The target is DNA phosphorothioation-associated protein 4 from Gammaproteobacteria.

Target sequence: MSDVQADSVNWRTIGVKRERNHDALIARLSADNKSIFQYLKDLMVFAAMVGYSRGERREVEGDTVEIILETYATDEKDGFIYLLGLLEHRDGHILKDQNLRKCVEVFEGYCNAGLYIIEGWLDDNPGDPSGIETLLHNIYSEMIENESSDETSNEEIEIEV

Starting binder sequence: QSIIEALVLYQLSALDDNDIRKVEKALGISLRDAVRKRLGRRRDEDEDEDEDEDEDEEDEDGISSRRSESILRKILRIIGALAQ

This is the structural model for those sequences.
């Protein structure tokens, strides 16, 4: 009761969940330290930014597995989790340890959406078994689109991205 | 390492000036000033490093712990990379 809502939350062990149905994608892009994504957290962060860039969130459902937040903190990648949480909640209090699960939930949703988007990219290009050319193509295409949106005179940034 | 470079650039490009303003409002600060103050470890802190004690009292009006300061620093690093 009181001890779960106080500052007794151990932020290090907060789980960052993903759906197990992405295991094939993970095995393809992040199997080991020679993969495109040397660590799984790198793939998760990339996926979250793909989801965010498209404005797509998708609730994590079904059979899940998690990586604890401390794993992201090891090389400061948890900063993306906090940043996305701030962008969603618009309130600095979300960064307090007792609220960090809410930041993690935002990240999980963007990450899940991004994982589905990346799977779509790869499914549309089956002639690229490593996925490198597919990722490069889609990354540069979206970066060009993002830059064009930033330079338009309209202030509705989200609409064009 | 073309793919790695593209991944980094993409992650930064997904955030725009409007996102930066949203973060500034949520934190009640100017991010450029905060980045310079928190990440400016050049030679500036040898002159006035003693005006803010790093273990001052637990203030109630803001981010009060080392934990909160660590989180802010990580956010500022991402935003600082965008400013380059």
């Amino acid at each position: 009761m009181s001890d779960v809502q106080a500052d007794s939350v151990n932020w290090r062990t907060i789980g960052v969940k993903r759906e197990r149905n992405h295991d094939a994608l993970i095995a393809r892009l992040s199997a080991d330290n020679k993969s495109i994504f040397q660590y799984l957290k790198d793939l998760m962060v990339f996926a979250a930014m793909v989801g965010y860039s498209r404005g797509e969130r998708r609730e994590v459902e079904g059979d899940t597995v998690e990586i604890i937040l401390e794993t992201y903190a090891t090389d400061e990648k948890d900063g993306f989790i906090y940043l996305l949480g701030l962008l969603e909640h618009r309130d600095g209090h979300i960064l307090k340890d007792q609220n960090l699960r809410k930041c993690v939930e935002v990240f999980e949703g963007y990450c899940n959406a991004g994982l589905y988007i990346i799977e779509g990219w790869l499914d549309d290009n089956p002639g690229d078994p490593s996925g490198i050319e597919t990722l490069l193509h889609n990354i540069y295409s979206e970066m060009i689109e993002n830059e064009s949106s930033d330079e338009t005179s309209n202030e509705e940034i989200e609409i064009e991205v | 390492q073309s793919i790695i470079e593209a991944l980094v650039l993409y992650q930064l490009s997904a955030l725009d000036d409007n996102d930066i303003r949203k973060v500034e409002k949520a934190l009640g600060i100017s991010l450029r000033d905060a980045v310079r103050k928190r990440l400016g470890r050049r030679r500036d802190e040898d002159e006035d490093e003693d005006e803010d004690e790093d273990e001052d009292e637990e203030d109630e009006d803001g981010i009060s712990s080392r934990r909160s300061e660590s989180i802010l620093r990580k956010i500022l690093r991402i935003i600082g990379a965008l400013a380059q």

All structures and effects on binding described here come from computation, not from experiment.

## Mutant 1: Y10->V and A26->V

With Y10->V and A26->V, the binder ranks far worse than the starting design. The model cannot place it reliably on the target, so only the old contacts are available to explain the result. Binder Y10, in helix 1, lies against target F46, M49, V50, I139 and M143 and hydrogen-bonds to E142. Binder A26, in helix 2, sits beside target R90 and D91. Valine has neither the reach nor the hydroxyl of tyrosine, and it suits a helix less well than alanine. Either replacement could be responsible, and both are dropped.

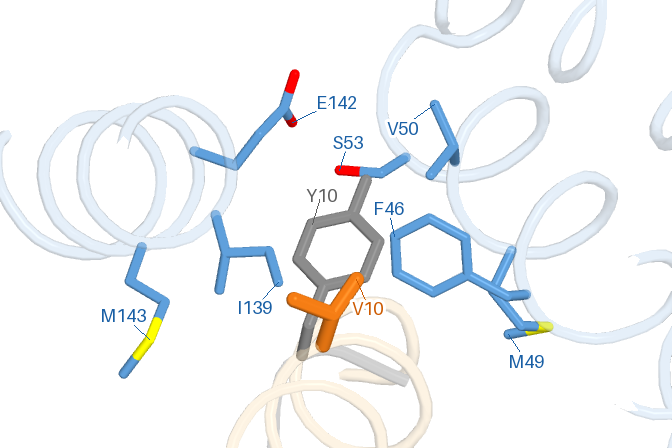
Y10->V near target F46, M49, V50, I139, E142 and M143, with the old side chain in gray, the new one in orange and target residues in blue. Dashes in these pictures mark polar contacts in a single prediction; the text goes by what most predictions agree on, which may be fewer bonds.

## Mutant 2: A26->G

A26->G alone makes the binder much less likely to bind, by the model, and no dependable complex is predicted. Besides touching target R90 and D91, binder A26 forms a backbone-to-backbone hydrogen bond with G92. Glycine could make the same bond, but it lacks the methyl group and loosens helices. A plausible inference is that alanine steadies this part of helix 2, which both glycine and valine would do less well. A26 stays.

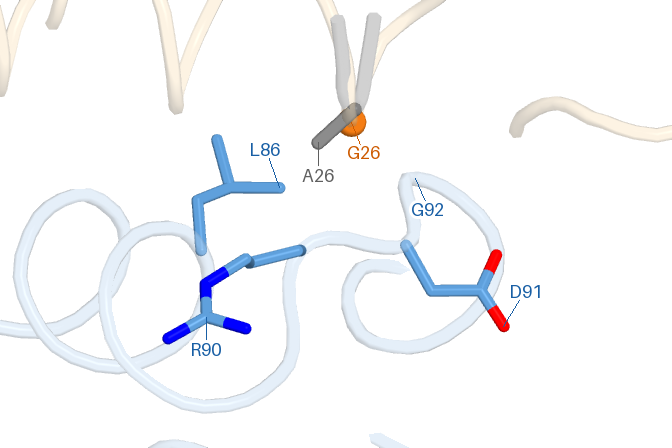
A26->G beside target L86, R90, D91 and G92.

## Mutant 3: S2->A and A14->M

The pair S2->A and A14->M ranks far worse, and the binder's position on the target becomes uncertain. In the starting design, S2 at the binder's N-terminus only grazes target L136, while A14 in helix 1 has marginal contact with target M49, Y52, S53 and N146. Methionine may be too long for that space, although the effect cannot be separated from that of losing serine. Neither replacement is kept.

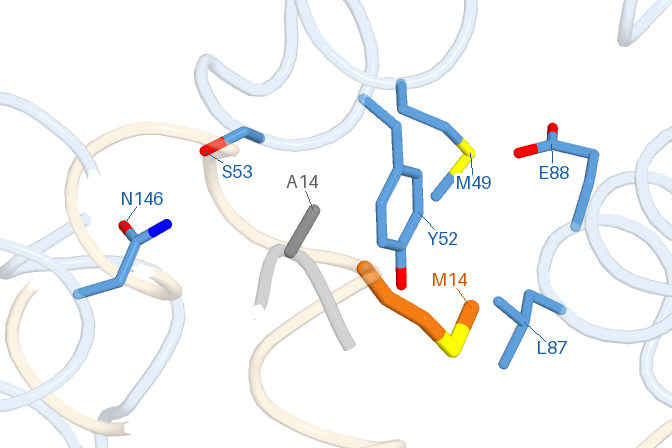
A14->M, with the mutant overlaid on the earlier design's pose, near target M49, Y52, S53, L87 and N146.

## Mutant 4: A14->Y

By the model, A14->Y leaves the binder far less likely to bind. There is again no trustworthy complex to inspect, but this time the loss belongs to position 14 alone. The light contact between alanine and the target around M49 and S53 need not mean that there is room to fill. More probably, a small side chain lets helix 1 approach closely, and an aromatic ring gets in the way. The starting design remains the best so far.

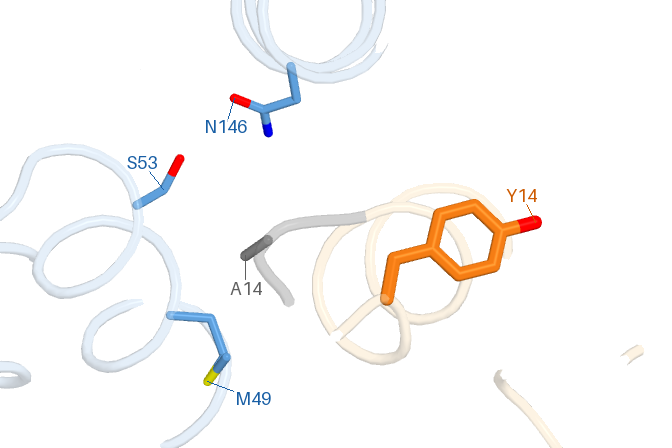
A14->Y, superposed on the earlier design's pose, near target M49, S53 and N146.

## Mutant 5: Y10->Q and A14->W

Combining Y10->Q with A14->W gives a far worse ranking, with no reliable binding arrangement. Glutamine at binder position 10 could still donate a hydrogen bond to target E142, but it offers no ring to the hydrophobic surface of F46, V50 and I139. Tryptophan at 14 is bulkier than the tyrosine just tried and might be enough by itself to explain the result. Both are discarded.

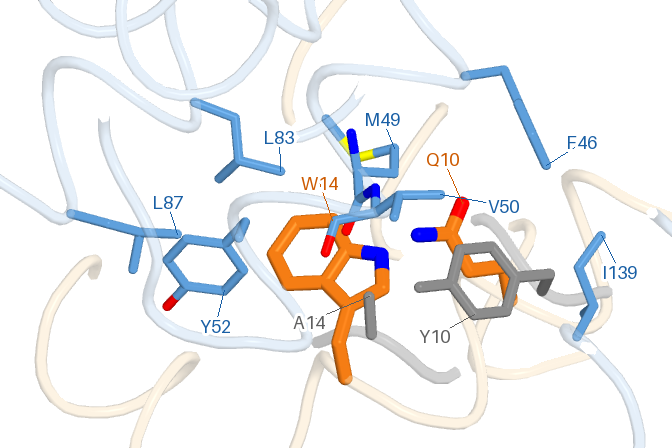
Y10->Q and A14->W among target F46, M49, V50, Y52, L83, L87 and I139.

## Mutant 6: S13->R and L39->F

With S13->R and L39->F, the binder ranks better. Binder S13, in helix 1, scarcely reaches target M143 and N146. Arginine lays its long side chain against M143 and forms a salt bridge with E147, suiting a site where a hydrophobic residue adjoins an acidic one. Binder A6 also gains contact with target I139, and Q11 with F80. Position 39, in helix 3, has no lasting target contact as leucine or phenylalanine. R13 is the more evident explanation, but it is not tested alone. Both replacements are carried forward in the new best design so far.

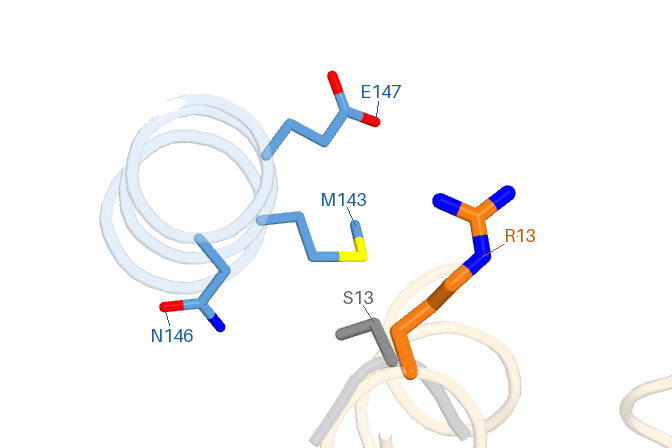
S13->R beside target M143, N146 and E147.

## Mutant 7: L7->I

L7->I makes the binder more likely to bind, by the model. Binder L7, in helix 1, touches target F37, F46 and I139. Isoleucine retains the phenylalanine contacts and gives up I139. It is just as hydrophobic but branches closer to the backbone, so its shape may fit the aromatic rings better. The contacts themselves do not account for the gain. I7 joins the best design so far.

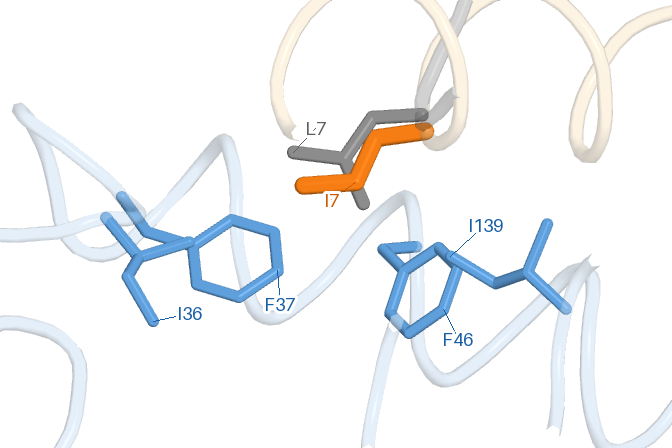
L7->I near target I36, F37, F46 and I139.

## Mutant 8: R21->I

After R21->I, the ranking is about the same. Binder position 21 is in helix 2, but neither arginine nor isoleucine makes a persistent contact with the target. Exchanging a positive charge for a hydrophobic group therefore seems to matter little here. The best design so far retains R21.

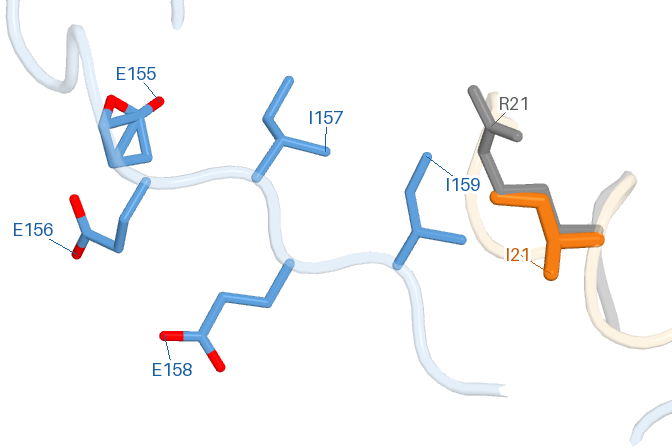
R21->I, shown with target E155, E156, I157, E158 and I159.

## Mutant 9: V35->I and G62->V

The mutant carrying V35->I and G62->V ranks better. Binder position 35 lies in helix 3 and position 62 in a loop, and neither is in steady contact with the target before or after, so the interface contacts offer no explanation. Isoleucine might fill the binder's own structure more fully, or valine might restrain the loop, but both ideas are conjecture. The two are carried forward together.

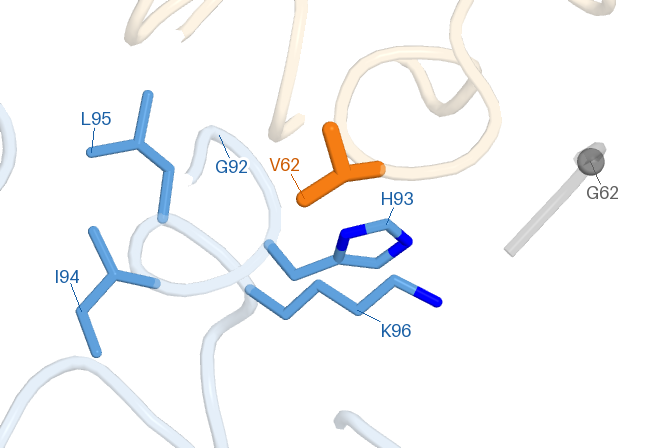
G62->V, with the old binder overlaid on the new pose, shown with target G92, H93, I94, L95 and K96.

## Mutant 10: D19->V

D19->V ranks far worse than the best design so far. Binder D19, in helix 2, accepts a hydrogen bond from target Y52 and rests against both Y52 and L87. Valine cannot form that bond and maintains neither contact. Although L87 is hydrophobic, the position appears to need a polar partner for the tyrosine hydroxyl more than it needs another nonpolar group. D19 is retained.

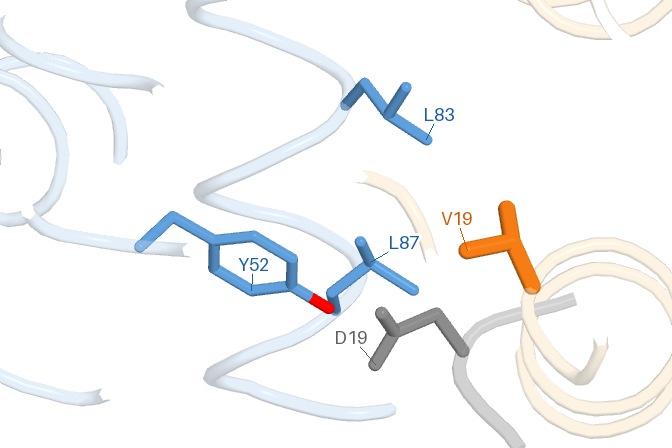
D19->V near target Y52, L83 and L87.

## Mutant 11: A14->P

With A14->P, the binder is less likely to bind, by the model. In the best design so far, binder A14 rests on target M49. Proline extends this contact to Y52 and S53, but binder Y10 loses touch with target M143 and the salt bridge from R13 to E147 disappears. Proline lacks the backbone NH used in helical hydrogen bonding and probably distorts the end of helix 1. Together with the earlier mutants, this suggests that the site tolerates little beyond alanine, which stays.

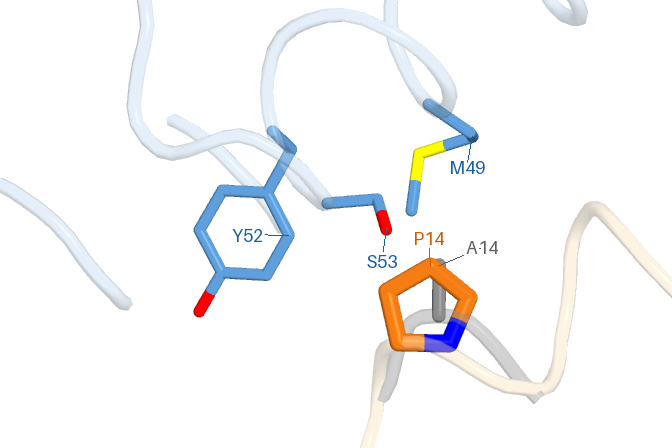
A14->P beside target M49, Y52 and S53.

## Mutant 12: I78->V

The conservative replacement I78->V ranks worse. Binder I78, in helix 5, sits against target G79, F80 and L83. Valine touches the same residues, and binder L15 gains contact with target Y52, so no missing partner explains the decline. Being one carbon smaller, valine probably fills this hydrophobic patch less completely. The replacement is not adopted.

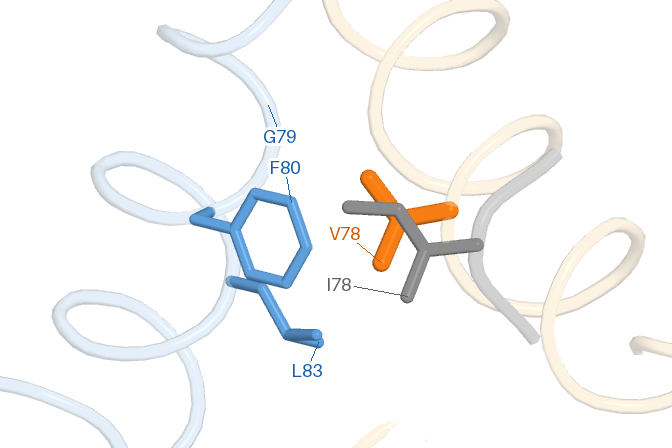
I78->V against target G79, F80 and L83.

## Mutant 13: K22->Q and K74->R

Together, K22->Q and K74->R make the binder less likely to bind, by the model. Binder K22, in helix 2, touches target L87 and R90, bringing like charges close. Glutamine removes that repulsion and hydrogen-bonds to R90, but loses the packing against L87 and R90. In helix 5, binder R74 preserves lysine's contact with target E76 and salt bridge to D78, and adds a hydrogen bond to the A73 backbone. Elsewhere, binder V23 gains target L83 while Y10 loses M143. The lost packing may outweigh the new bonds, but the shares of the two replacements are unknown. Both lysines stay.

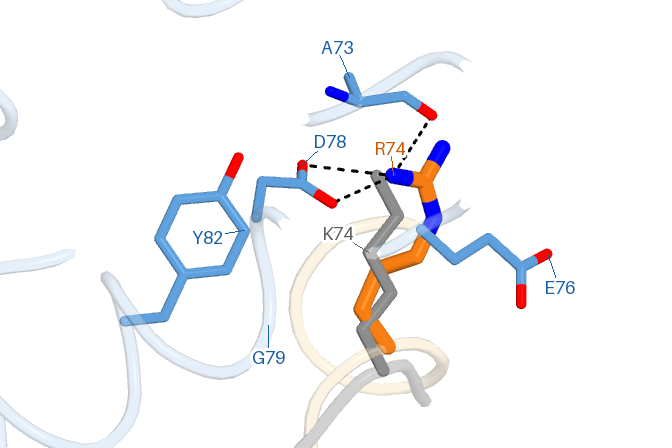
K74->R near target A73, E76, D78, G79 and Y82.

## Mutant 14: K74->R and I78->V

Pairing K74->R with I78->V ranks far worse than the best design so far. Binder R74 again engages target E76, D78 and the A73 backbone, and now also touches Y82. V78 remains against target G79, F80 and L83. Binder L15 gains target Y52, and V23 and I79 both gain L83, so the contacts do not explain the drop. It is larger than with I78->V alone, which implicates arginine, at least alongside V78. Its broader charged group may shift how helix 5 sits. Neither replacement is carried forward.

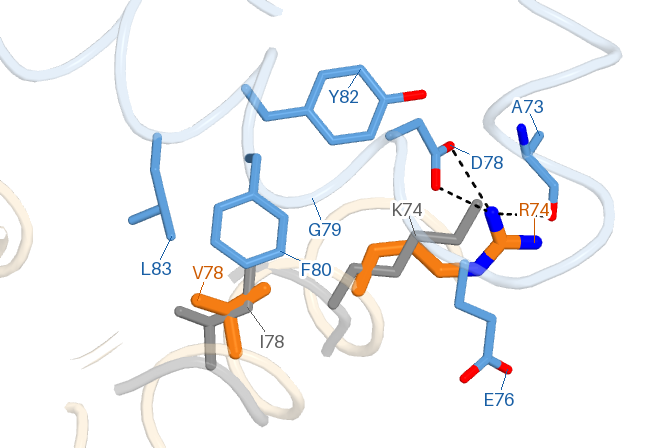
K74->R and I78->V near target A73, E76, D78, G79, F80, Y82 and L83.

## Mutant 15: Q11->S

Q11->S leaves the binder about as likely to bind, by the model. Binder Q11, in helix 1, lies against target F46, M49 and F80, whereas the shorter serine reaches only M49. The lost contacts apparently contribute little, perhaps because a polar amide gains little from lying against aromatic rings. With no improvement, Q11 remains.

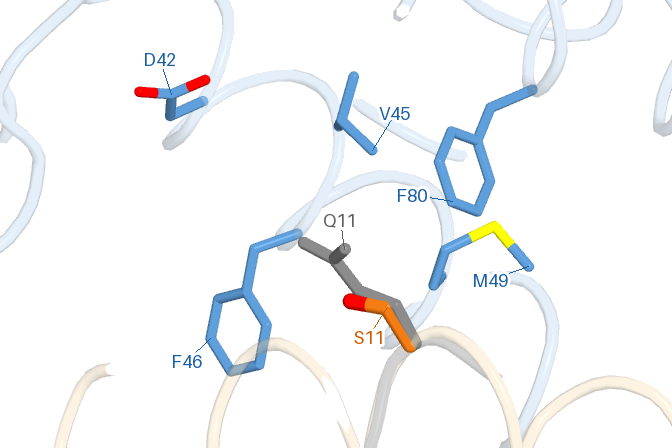
Q11->S near target D42, V45, F46, M49 and F80.

## Mutant 16: Y10->F and I78->V

A worse ranking follows Y10->F and I78->V. Binder F10 keeps tyrosine's contacts with target F46, V50, I139, E142 and M143 and adds M49 and S53, but without a hydroxyl it cannot hydrogen-bond to E142. V78 has the same partners as isoleucine, and binder I79 gains target L83. Because I78->V alone also ranks worse, this mutant does not establish a cost for phenylalanine. Both replacements are dropped.

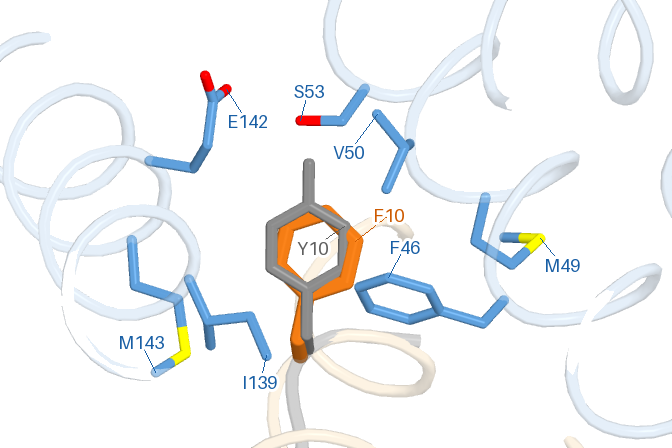
Y10->F among target F46, M49, V50, S53, I139, E142 and M143.

## Mutant 17: Y10->F and K74->R

The binder with Y10->F and K74->R is less likely to bind, by the model. Binder F10 again trades the hydrogen bond to target E142 for contact with M49 and S53. R74 keeps the salt bridge to target D78 and bonds to the A73 backbone, and binder V23 gains target L83. Losing the tyrosine hydroxyl may be costly, but arginine could equally account for the decline. Neither is kept.

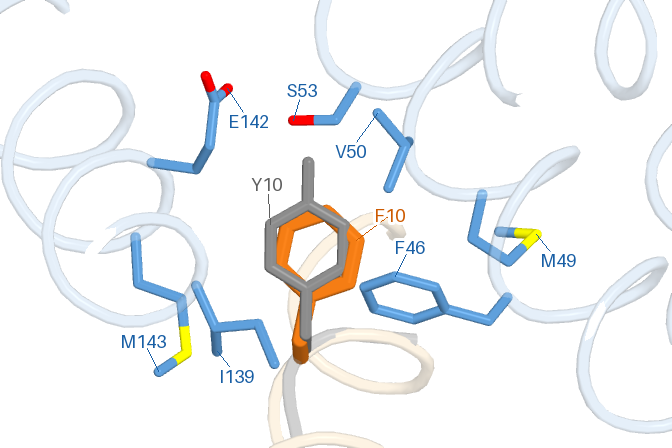
Y10->F beside target F46, M49, V50, S53, I139, E142 and M143.

## Final design

The best design overall is mutant 9, which differs from the start by L7->I, S13->R, V35->I, L39->F and G62->V. It ranks far better than the starting design, and its interface is predicted with confidence.

Final binder sequence: QSIIEAIVLYQLRALDDNDIRKVEKALGISLRDAIRKRFGRRRDEDEDEDEDEDEDEEDEDVISSRRSESILRKILRIIGALAQ

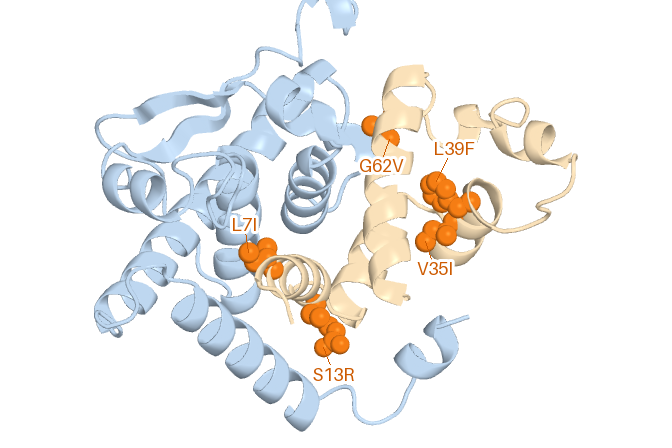
The whole final complex, with the target in pale blue, the binder in pale orange and side chains that differ from the start as orange spheres.

## What the predictions favor

The predictions favor a binder that covers the target's hydrophobic surface with well-fitted side chains and meets the polar residues around it. In binder helix 1, that means isoleucine over leucine at 7, against target F37 and F46, and alanine at 14, beside M49. Tyrosine at 10 offers a ring to target F46, V50, I139 and M143 and a hydroxyl to E142, although it was only ever replaced alongside another residue. Arginine at 13 reaches target E147 and shares its predicted benefit with F39.

In binder helix 2, the predictions favor aspartate at 19 to hydrogen-bond with target Y52, and alanine at 26 beside R90 to G92. In helix 5, they favor isoleucine at 78 against target G79, F80 and L83, and probably lysine at 74 opposite D78. Binder R67 and R77 form salt bridges with target D97 and E76, and I71 and I75 rest on Y82, but these positions are untested. Positions 11 and 21 tolerate the replacements tried, and the pair I35 and V62 helps without a steady target contact.

The changes to avoid are bulk or proline at 14, valine at 19, glycine at 26 and a smaller side chain at 78. Every mutant that replaces Y10 or introduces R74 also ranks worse. Added contacts alone are a poor guide on this target, since several mutants gain them and are still less likely to bind, by the model.